Biochemist: The target is a RelE/ParE family toxin from a type II toxin-antitoxin system of Thalassospira, and the binder is an antibody Fv.

Target sequence: MVIWSDHALSQLGQIHRYISETAPHYARHVSDTIADKSETLADFSARGRIVPEIGNPQIREIAVFSWRLIYQTDSGQTVIIAILHQRQSFTLPPTDND

Starting design: VH: EVQLVQSGPELKKPGASVKVSCKASGYSIQLRPMNWVRQAPGQGLEWMGWIDTLNGKATYADDFKGRFVFSLDTSVSTAYLQISSLKAEDTAVYYCERTPPHGNWGQGTLVTVSS VL: DIQVTQSPSSLSASVGDRVTITCITSTDNGGKANWYQQKPGKVPKLLISGASSLEPGVPSRFSGSGSGTDFTLTISSLQPEDVATYYCLQSVGDISTFGQGTKVEIK

Predicted complex (target, then binder):
């Protein structure tokens, strides 16, 4: 089962809106492809590469077009935690004010 | 498991309004557009339009431009169909459907409009 | 909006017969056809998406084909549980349209 964090859903919306400014049909295609690829991670979660900035085997990514779909596996659950452009660096979300 | 659960049947008089809800569970409602489909008694299916659940933009078939409004509240994972100025010919079952390829249908909401 | 014509409007066939339903759109741009089954008193059910992709749990006797403006649903060996009305949905751009439906009955 694949769950999307609120943060990742917000990023998907941002990507969709960004592409829609010039290519609305392509925006839908990109968003649908990202959703479709995310569903495959229920069964294939270990096949994404380890996010190099993090180095944690439980935090992995797959490429979809020019975006990095970043996910975490925990206790048999796959969670989509971020979507970034391929040129962006990933940082873990900040912990609540240490 | 994906489920679309719609609000219960409505009995309305001409000129009233109705709001049908469609609550999604088992997936994030923003991941797939939501279609609305009408079926009048004894009639075939009519595609009414869809809402893009990522940006809230609705598209309507020609016969449904005007009195029919699709909306979305992602905080409660619910899509809505509002029909204003109800007419007797609006009597039908209204379905929500998650857009294919992995389509799911709500159970339908009967709206009856009579004097 | 586009016009979609489904043929035949009804048919009656014996168990084991091959049944073919066609769906023709008015627009040369072509579209992808989805096929739906609605049994009496039930909600519609998606059988085929993208003209030919069989949905999970749908029996393999159902198949779809076609491209451009002409699309076909085939039931290779009709079974008693296949009594239903079948609808195609055609999409061009952001607009979709159902065919008028084909009622399938057993002789």
């Amino acid at each position: 089962m694949v769950i999307w964090s609120d943060h990742a859903l917000s990023q998907l919306g941002q990507i969709h809106r960004y592409i829609s400014e010039t290519a609305p049909h392509y925006a839908r295609h990109v968003s649908d492809t990202i959703a479709d690829k995310s569903e495959t991670l229920a069964d294939f979660s270990a096949r994404g590469r380890i996010v190099p900035e993090i180095g944690n085997p439980q935090i992995r990514e797959i490429a979809v077009f020019s975006w990095r779909l970043i996910y975490q596996t925990d206790s048999g659950q796959t969670v989509i935690i971020a979507i970034l452009h391929q040129r962006q660096s990933f940082t873990l979300p900040p912990t609540d004010n240490d | 498991e994906v489920q679309l659960v719609q609000s219960g049947p409505e009995l309305k008089k001409p000129g009233a309004s109705v709001k049908v809800s469609c609550k999604a569970s088992g997936y994030s409602i923003q991941l797939r557009p939501m279609n609305w489909v009408r079926q009048a008694p004894g009639q075939g299916l009519e595609w009414m339009g869809w809402i893009d659940t990522l940006n809230g933009k609705a598209t309507y078939a020609d016969d449904f431009k005007g009195r029919f409004v699709f909306s979305l509240d992602t905080s409660v994972s619910t899509a809505y169909l509002q029909i204003s100025s109800l007419k007797a010919e609006d009597t039908a079952v209204y379905y929500c459907e998650r857009t294919p390829p992995h389509g799911n249908w709500g159970q339908g909401t009967l709206v009856t409009v009579s004097s | 909006d586009i016009q979609v014509t489904q043929s035949p409007s009804s048919l009656s066939a014996s168990v084991g017969d091959r049944v073919t339903i066609t769906c023709i759109t008015s627009t040369d741009n072509g579209g992808k056809a989805n096929w739906y089954q609605q049994k009496p008193g039930k909600v519609p059910k998606l059988l085929i998406s993208g003209a030919s992709s069989l949905e999970p749990g749908v029996p393999s006797r159902f198949s779809g084909s076609g491209s451009g403006t002409d699309f076909t649903l085939t039931i290779s060996s009709l079974q008693p549980e296949d009594v239903a009305t079948y609808y195609c949905l055609q999409s061009v751009g952001d607009i979709s349209t159902f065919g008028q439906g084909t009622k399938v009955e057993i002789k």

How does it sit?

Structural biologist: It rests on the target's helices through CDR-H1 and CDR-H2. I number each chain sequentially, with HC for heavy and LC for light. HC L31 lies against target W4, L9 and A35, and HC L54 against target L12 and H16. HC D52 pairs with target R28, and HC R32 with target D36 and E39. The structures and binding effects, however believable, are all computed, with nothing measured.

Biochemist: The first round combines HC R32K and P33A. The arginine makes those two salt bridges, and the proline leans on target R28.

Structural biologist: By the model, this design is more likely to bind, and it becomes the parent sequence. HC K32 bridges to target D36 and packs against D32. HC A33 still meets target R28, which gains hydrogen bonds from the HC Q30 and L31 backbone. The loop may settle better, though either mutation could be responsible.

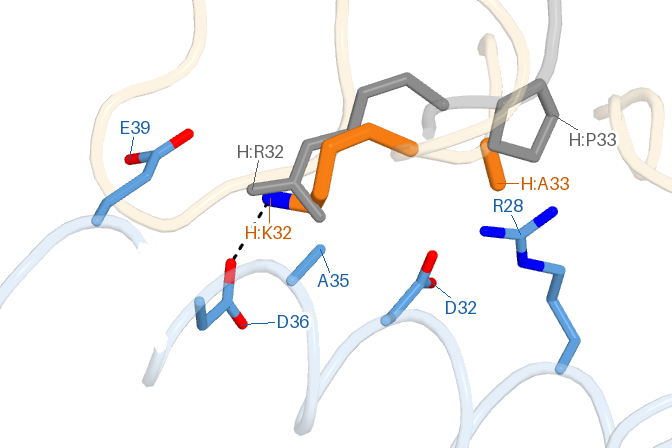
HC R32K and P33A near target R28, D32, D36 and E39, with old side chains gray, new ones orange and target residues blue. The close-ups each come from a single predicted structure, whose polar contacts are dashed; the description keeps to bonds found in a majority of the models.

Biochemist: What about HC S28T, HC T53S and LC D94S? The original residues respectively touch target L9, hydrogen-bond to target R28 and contact target H25.

Structural biologist: Binding is predicted to be less likely. HC T28 keeps its contact, but HC S53 lets go and LC S94 only grazes target H25. HC Q30 and A33 also lose their contacts with target R28, so a looser hold on that arginine may contribute.

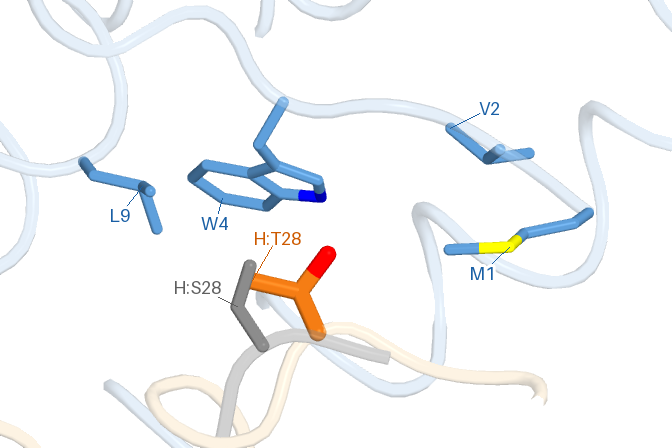
HC S28T beside target W4 and L9.

Biochemist: Next come HC K32E, HC L54I and LC G93K. The lysine pairs with target D36, the leucine covers target L12, H16 and R28, and the glycine brushes target H25.

Structural biologist: The modelled chance of binding falls sharply, and no reliable pose emerges. A glutamate facing target D32 and D36 would probably be repelled, but the other mutations may share the blame.

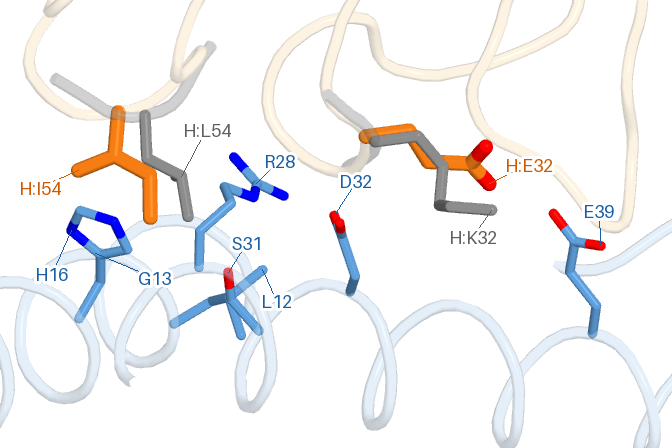
HC L54I and K32E laid onto the earlier pose, near target L12, H16, D32 and E39.

Biochemist: And LC D94Y alone? The aspartate lies against target H25.

Structural biologist: That one is more likely to bind in the model, and joins the parent sequence. The tyrosine keeps the contact, while HC W50 now packs against target H25 and HC T59 hydrogen-bonds to it. The aromatic ring probably helps enclose the histidine between the two chains.

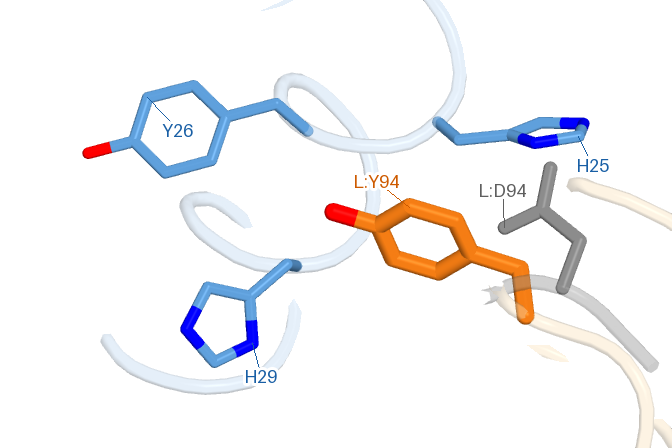
LC D94Y near target H25, Y26 and H29.

Biochemist: LC G30D changes a glycine with no lasting target contact.

Structural biologist: The predicted likelihood of binding is essentially unchanged, so the parent sequence stays. The aspartate finds no partner either.

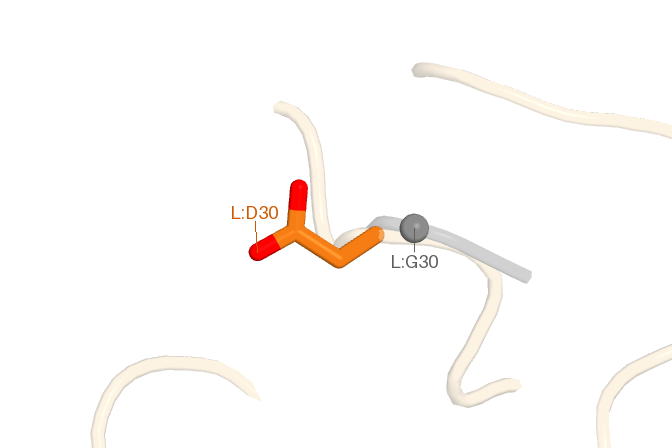
LC G30D, with no target residue close enough to draw.

Biochemist: Now take HC A33M with L54F. The alanine touches target R28 and bonds through its backbone to target D32, while the leucine spans target L12, H16 and R28.

Structural biologist: The model makes this pair far less likely to bind. HC M33 loses the backbone bond. HC F54 trades target R28 for G13 and S31, and HC N55 comes off target H16. Extra bulk at either site may push the loops out of place.

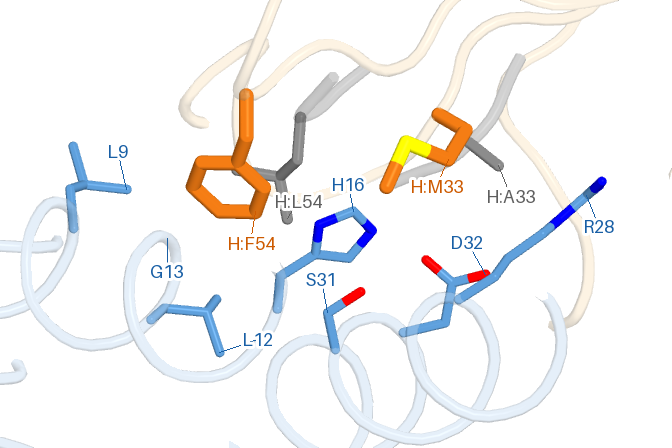
HC L54F and A33M among target L12, G13, H16, R28 and D32.

Biochemist: What does HC Q30W do? The glutamine holds target R28 through its backbone.

Structural biologist: It leaves the design much less likely to bind, by the model. The backbone bond survives, so the contacts don't explain the drop. The large ring may simply be hard to accommodate.

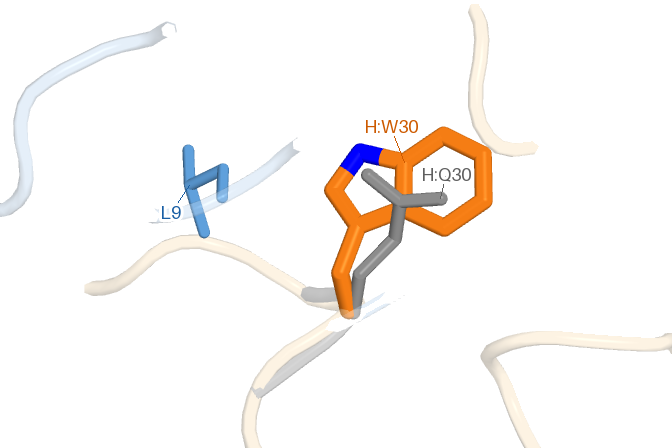
HC Q30W beside target L9.

Biochemist: Then HC K32R, HC H102R and LC S52T together. The lysine lies along target D32 and D36, the histidine just reaches target E39, and the serine has no steady partner.

Structural biologist: Predicted binding becomes far less likely. HC R102 bridges to target D36 and E39, and LC T52 stays clear of the target. HC R32 leaves target D32 and D36 for E39, so the new salt bridges may not make up for the lysine's fit.

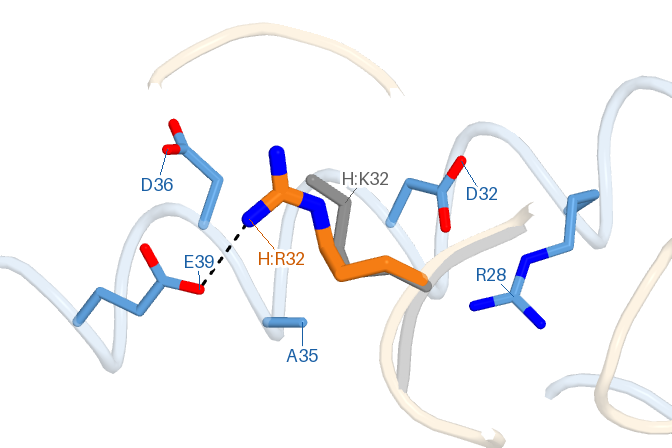
HC K32R near target D32, D36 and E39.

Biochemist: Suppose HC K32R comes with Q30V instead, replacing that same lysine and the glutamine bonded to target R28.

Structural biologist: This is less likely to bind, according to the model. HC V30 keeps the backbone bond, and HC R32 retains target D32 and the D36 salt bridge. However, HC A33 loses its bond to target D32, perhaps because the larger arginine shifts the loop.

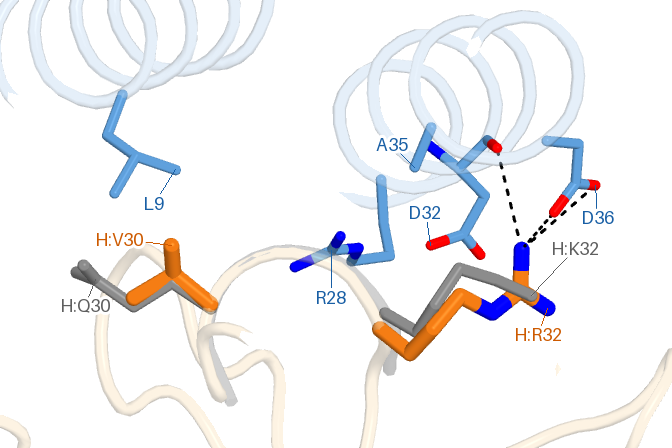
HC K32R and Q30V near target L9, R28, D32 and D36.

Biochemist: And just HC K32R with H102R, changing the lysine on target D36 and the histidine near target E39?

Structural biologist: The computed chance of binding is lower than the parent sequence's. HC R32 again turns to target E39, while HC R102 bridges to both D36 and E39, so the arginines may compete. The drop is smaller than with LC S52T included, for no reason the contacts reveal.

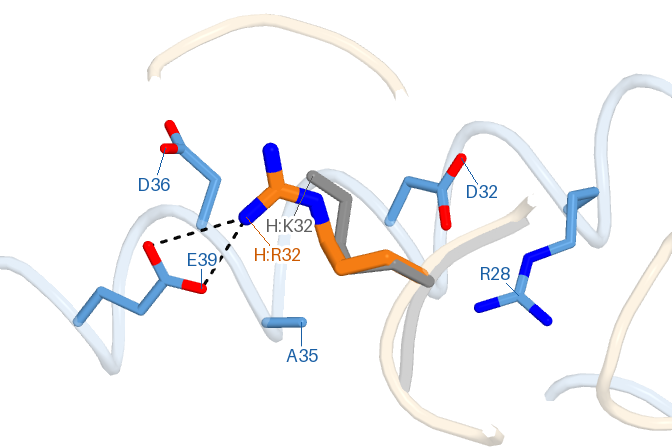
HC K32R with target D32, A35, D36 and E39.

Biochemist: How about HC L31G, HC T99A and LC Y94P? The leucine nestles among target W4, L9 and A35, the threonine skims target D32, and the tyrosine meets target H25.

Structural biologist: The model finds binding much less likely and cannot place the antibody with confidence. Removing both the leucine and the ring plausibly strips two packing sites, though the effects can't be separated.

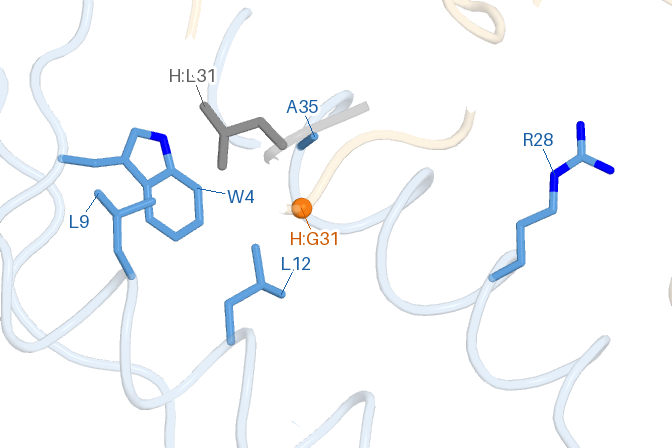
HC L31G near target W4, L9 and A35.

Biochemist: Next are HC D52P and T53R. The aspartate hydrogen-bonds to target H16 and pairs with target R28, which the threonine also binds.

Structural biologist: These make binding far less likely in the prediction, with no dependable pose. Proline removes the negative charge and arginine adds a positive one beside target R28, which probably dismantles that polar network.

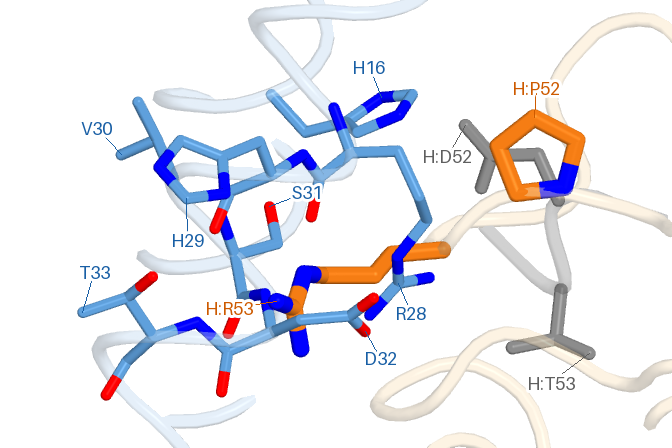
HC D52P and T53R laid onto the earlier pose, near target H16 and R28.

Biochemist: HC T59S and LC Y94F alter two partners of target H25, one hydrogen-bonded and one packed against it.

Structural biologist: By the model, the variant is much less likely to bind. LC F94 touches target P24 and H25, and the LC G93 backbone bonds to that histidine, but HC S59 and W50 lose it. The HC Q30 and A33 backbone bonds go too. The missing methyl, the missing hydroxyl or both may shift the pose.

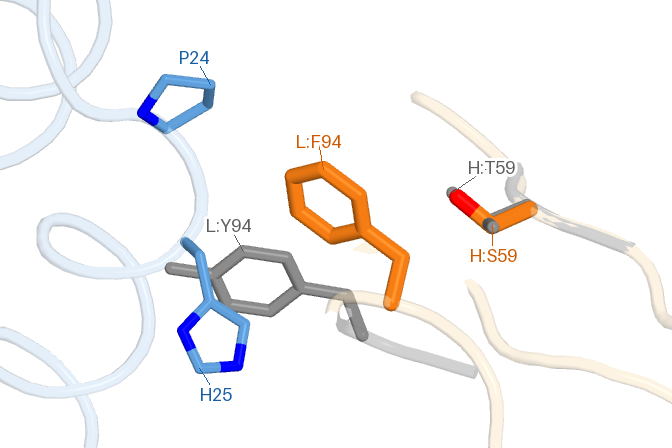
LC Y94F and HC T59S near target P24 and H25, with the old binder laid onto the new pose.

Biochemist: What of HC Q30V, HC H102R and LC S52T? The glutamine's backbone holds target R28, the histidine grazes target E39, and the serine sits apart.

Structural biologist: The model rates this more likely to bind, and all three enter the parent sequence. HC V30 preserves the backbone bond, LC T52 makes no steady contact, and HC R102 packs against target E39 and forms a salt bridge. That pairing is a plausible source of the gain, though it isn't isolated. Each mutation previously appeared only alongside HC K32R.

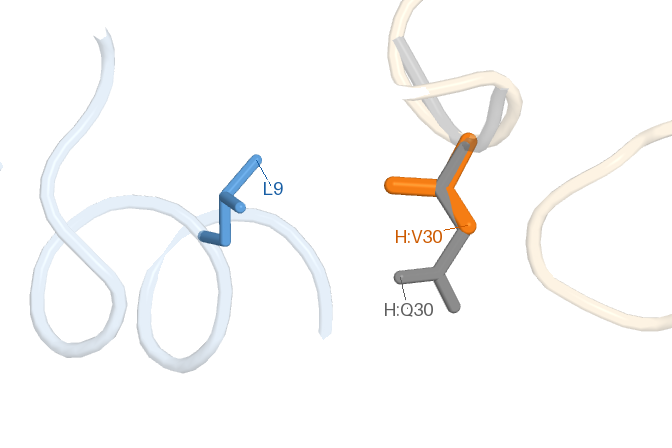
HC Q30V next to target L9.

Biochemist: So what does HC K32R do by itself here, where the lysine still lies along target D32 and D36?

Structural biologist: It makes binding less likely, as modelled. HC R32 moves to target A35 and E39, while HC R102 picks up target D36. Since the charge is the same, lysine's advantage probably lies in its shape.

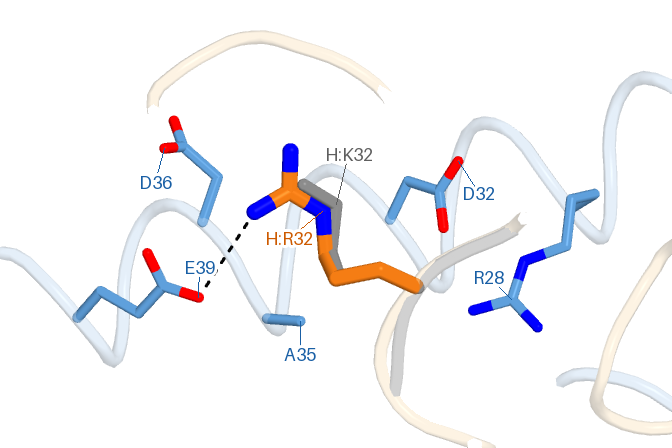
HC K32R among target D32, A35, D36 and E39.

Biochemist: Consider HC K32R with N55S and T59D. Besides the lysine on target D36, that changes an asparagine against target H16 and a threonine bonded to target H25.

Structural biologist: Here the predicted likelihood of binding falls. HC D59 keeps the hydrogen bond, HC S55 hardly reaches target H16, and HC R32 swings to target E39 as HC R102 takes D36. The arginine at HC 32 could account for the loss, leaving the other two uncertain.

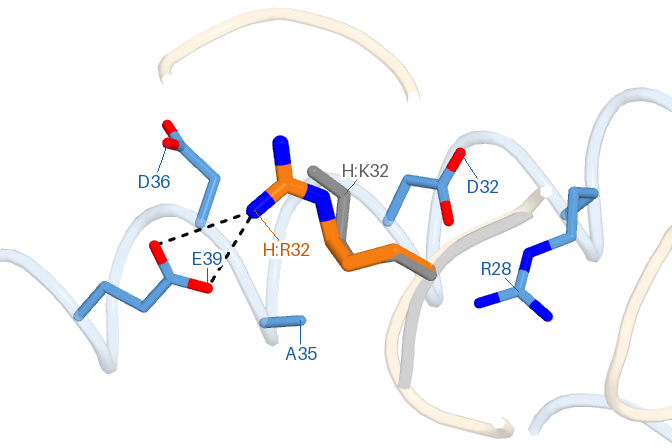
HC K32R beside target D32, D36 and E39.

Biochemist: And LC Y94E, at the ring against target H25?

Structural biologist: That design is far less likely to bind, by the model. The glutamate still touches target H25, but HC W50 and T59 release it, much as with the original aspartate. An acid apparently cannot organize this site as tyrosine does.

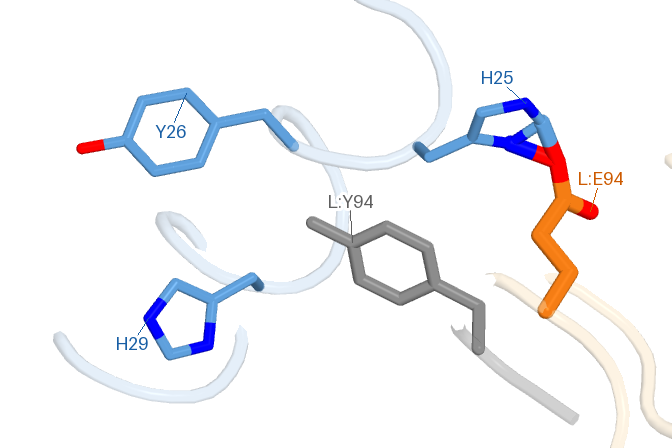
LC Y94E near target H25, Y26 and H29.

Biochemist: What about HC L54S, at the leucine covering target L12, H16 and R28?

Structural biologist: The computed chance of binding drops steeply, and no convincing pose remains. Serine is probably too small and polar to cover that patch.

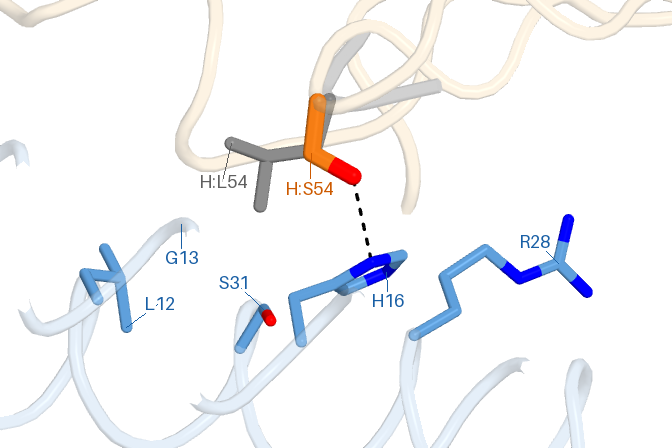
HC L54S near target L12, H16 and R28.

Biochemist: Which design comes out best overall?

Structural biologist: The one carrying HC Q30V, R32K, P33A and H102R with LC S52T and D94Y. By the model it is far more likely to bind than the start, and its interface is confidently predicted.

Final design: VH: EVQLVQSGPELKKPGASVKVSCKASGYSIVLKAMNWVRQAPGQGLEWMGWIDTLNGKATYADDFKGRFVFSLDTSVSTAYLQISSLKAEDTAVYYCERTPPRGNWGQGTLVTVSS VL: DIQVTQSPSSLSASVGDRVTITCITSTDNGGKANWYQQKPGKVPKLLISGATSLEPGVPSRFSGSGSGTDFTLTISSLQPEDVATYYCLQSVGYISTFGQGTKVEIK

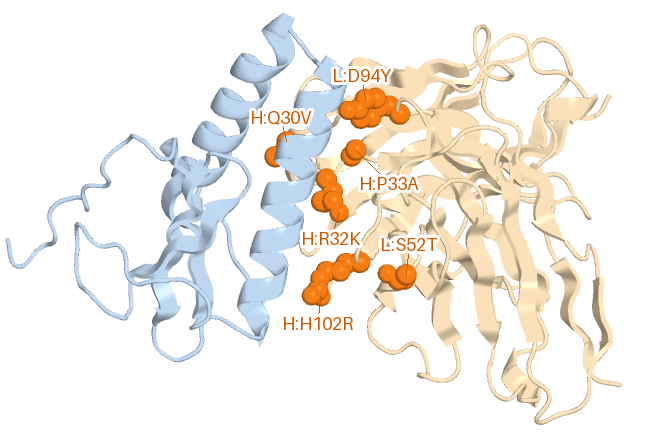
The whole final complex, with the target pale blue, the binder pale orange and side chains that differ from the start as orange spheres.

Biochemist: What does this target want from a binder?

Structural biologist: The predictions favor leucines at HC 31 and 54 over the hydrophobic patches around target L9 and L12. Target R28 is best held by HC D52, T53 and the CDR-H1 backbone, with a small residue at HC 33. Target D32, D36 and E39 suit positive partners, specifically lysine at HC 32, with arginines at HC 98 and 102 reaching E39. Target H25 favors tyrosine at LC 94, supported by HC W50 and T59.

Single mutations argue against tryptophan at HC 30, arginine at HC 32, serine at HC 54 and acids at LC 94. Combined ones suggest, less firmly, avoiding negative charge at HC 32, extra bulk at HC 33 or 54, and disruption of the bonds to target R28.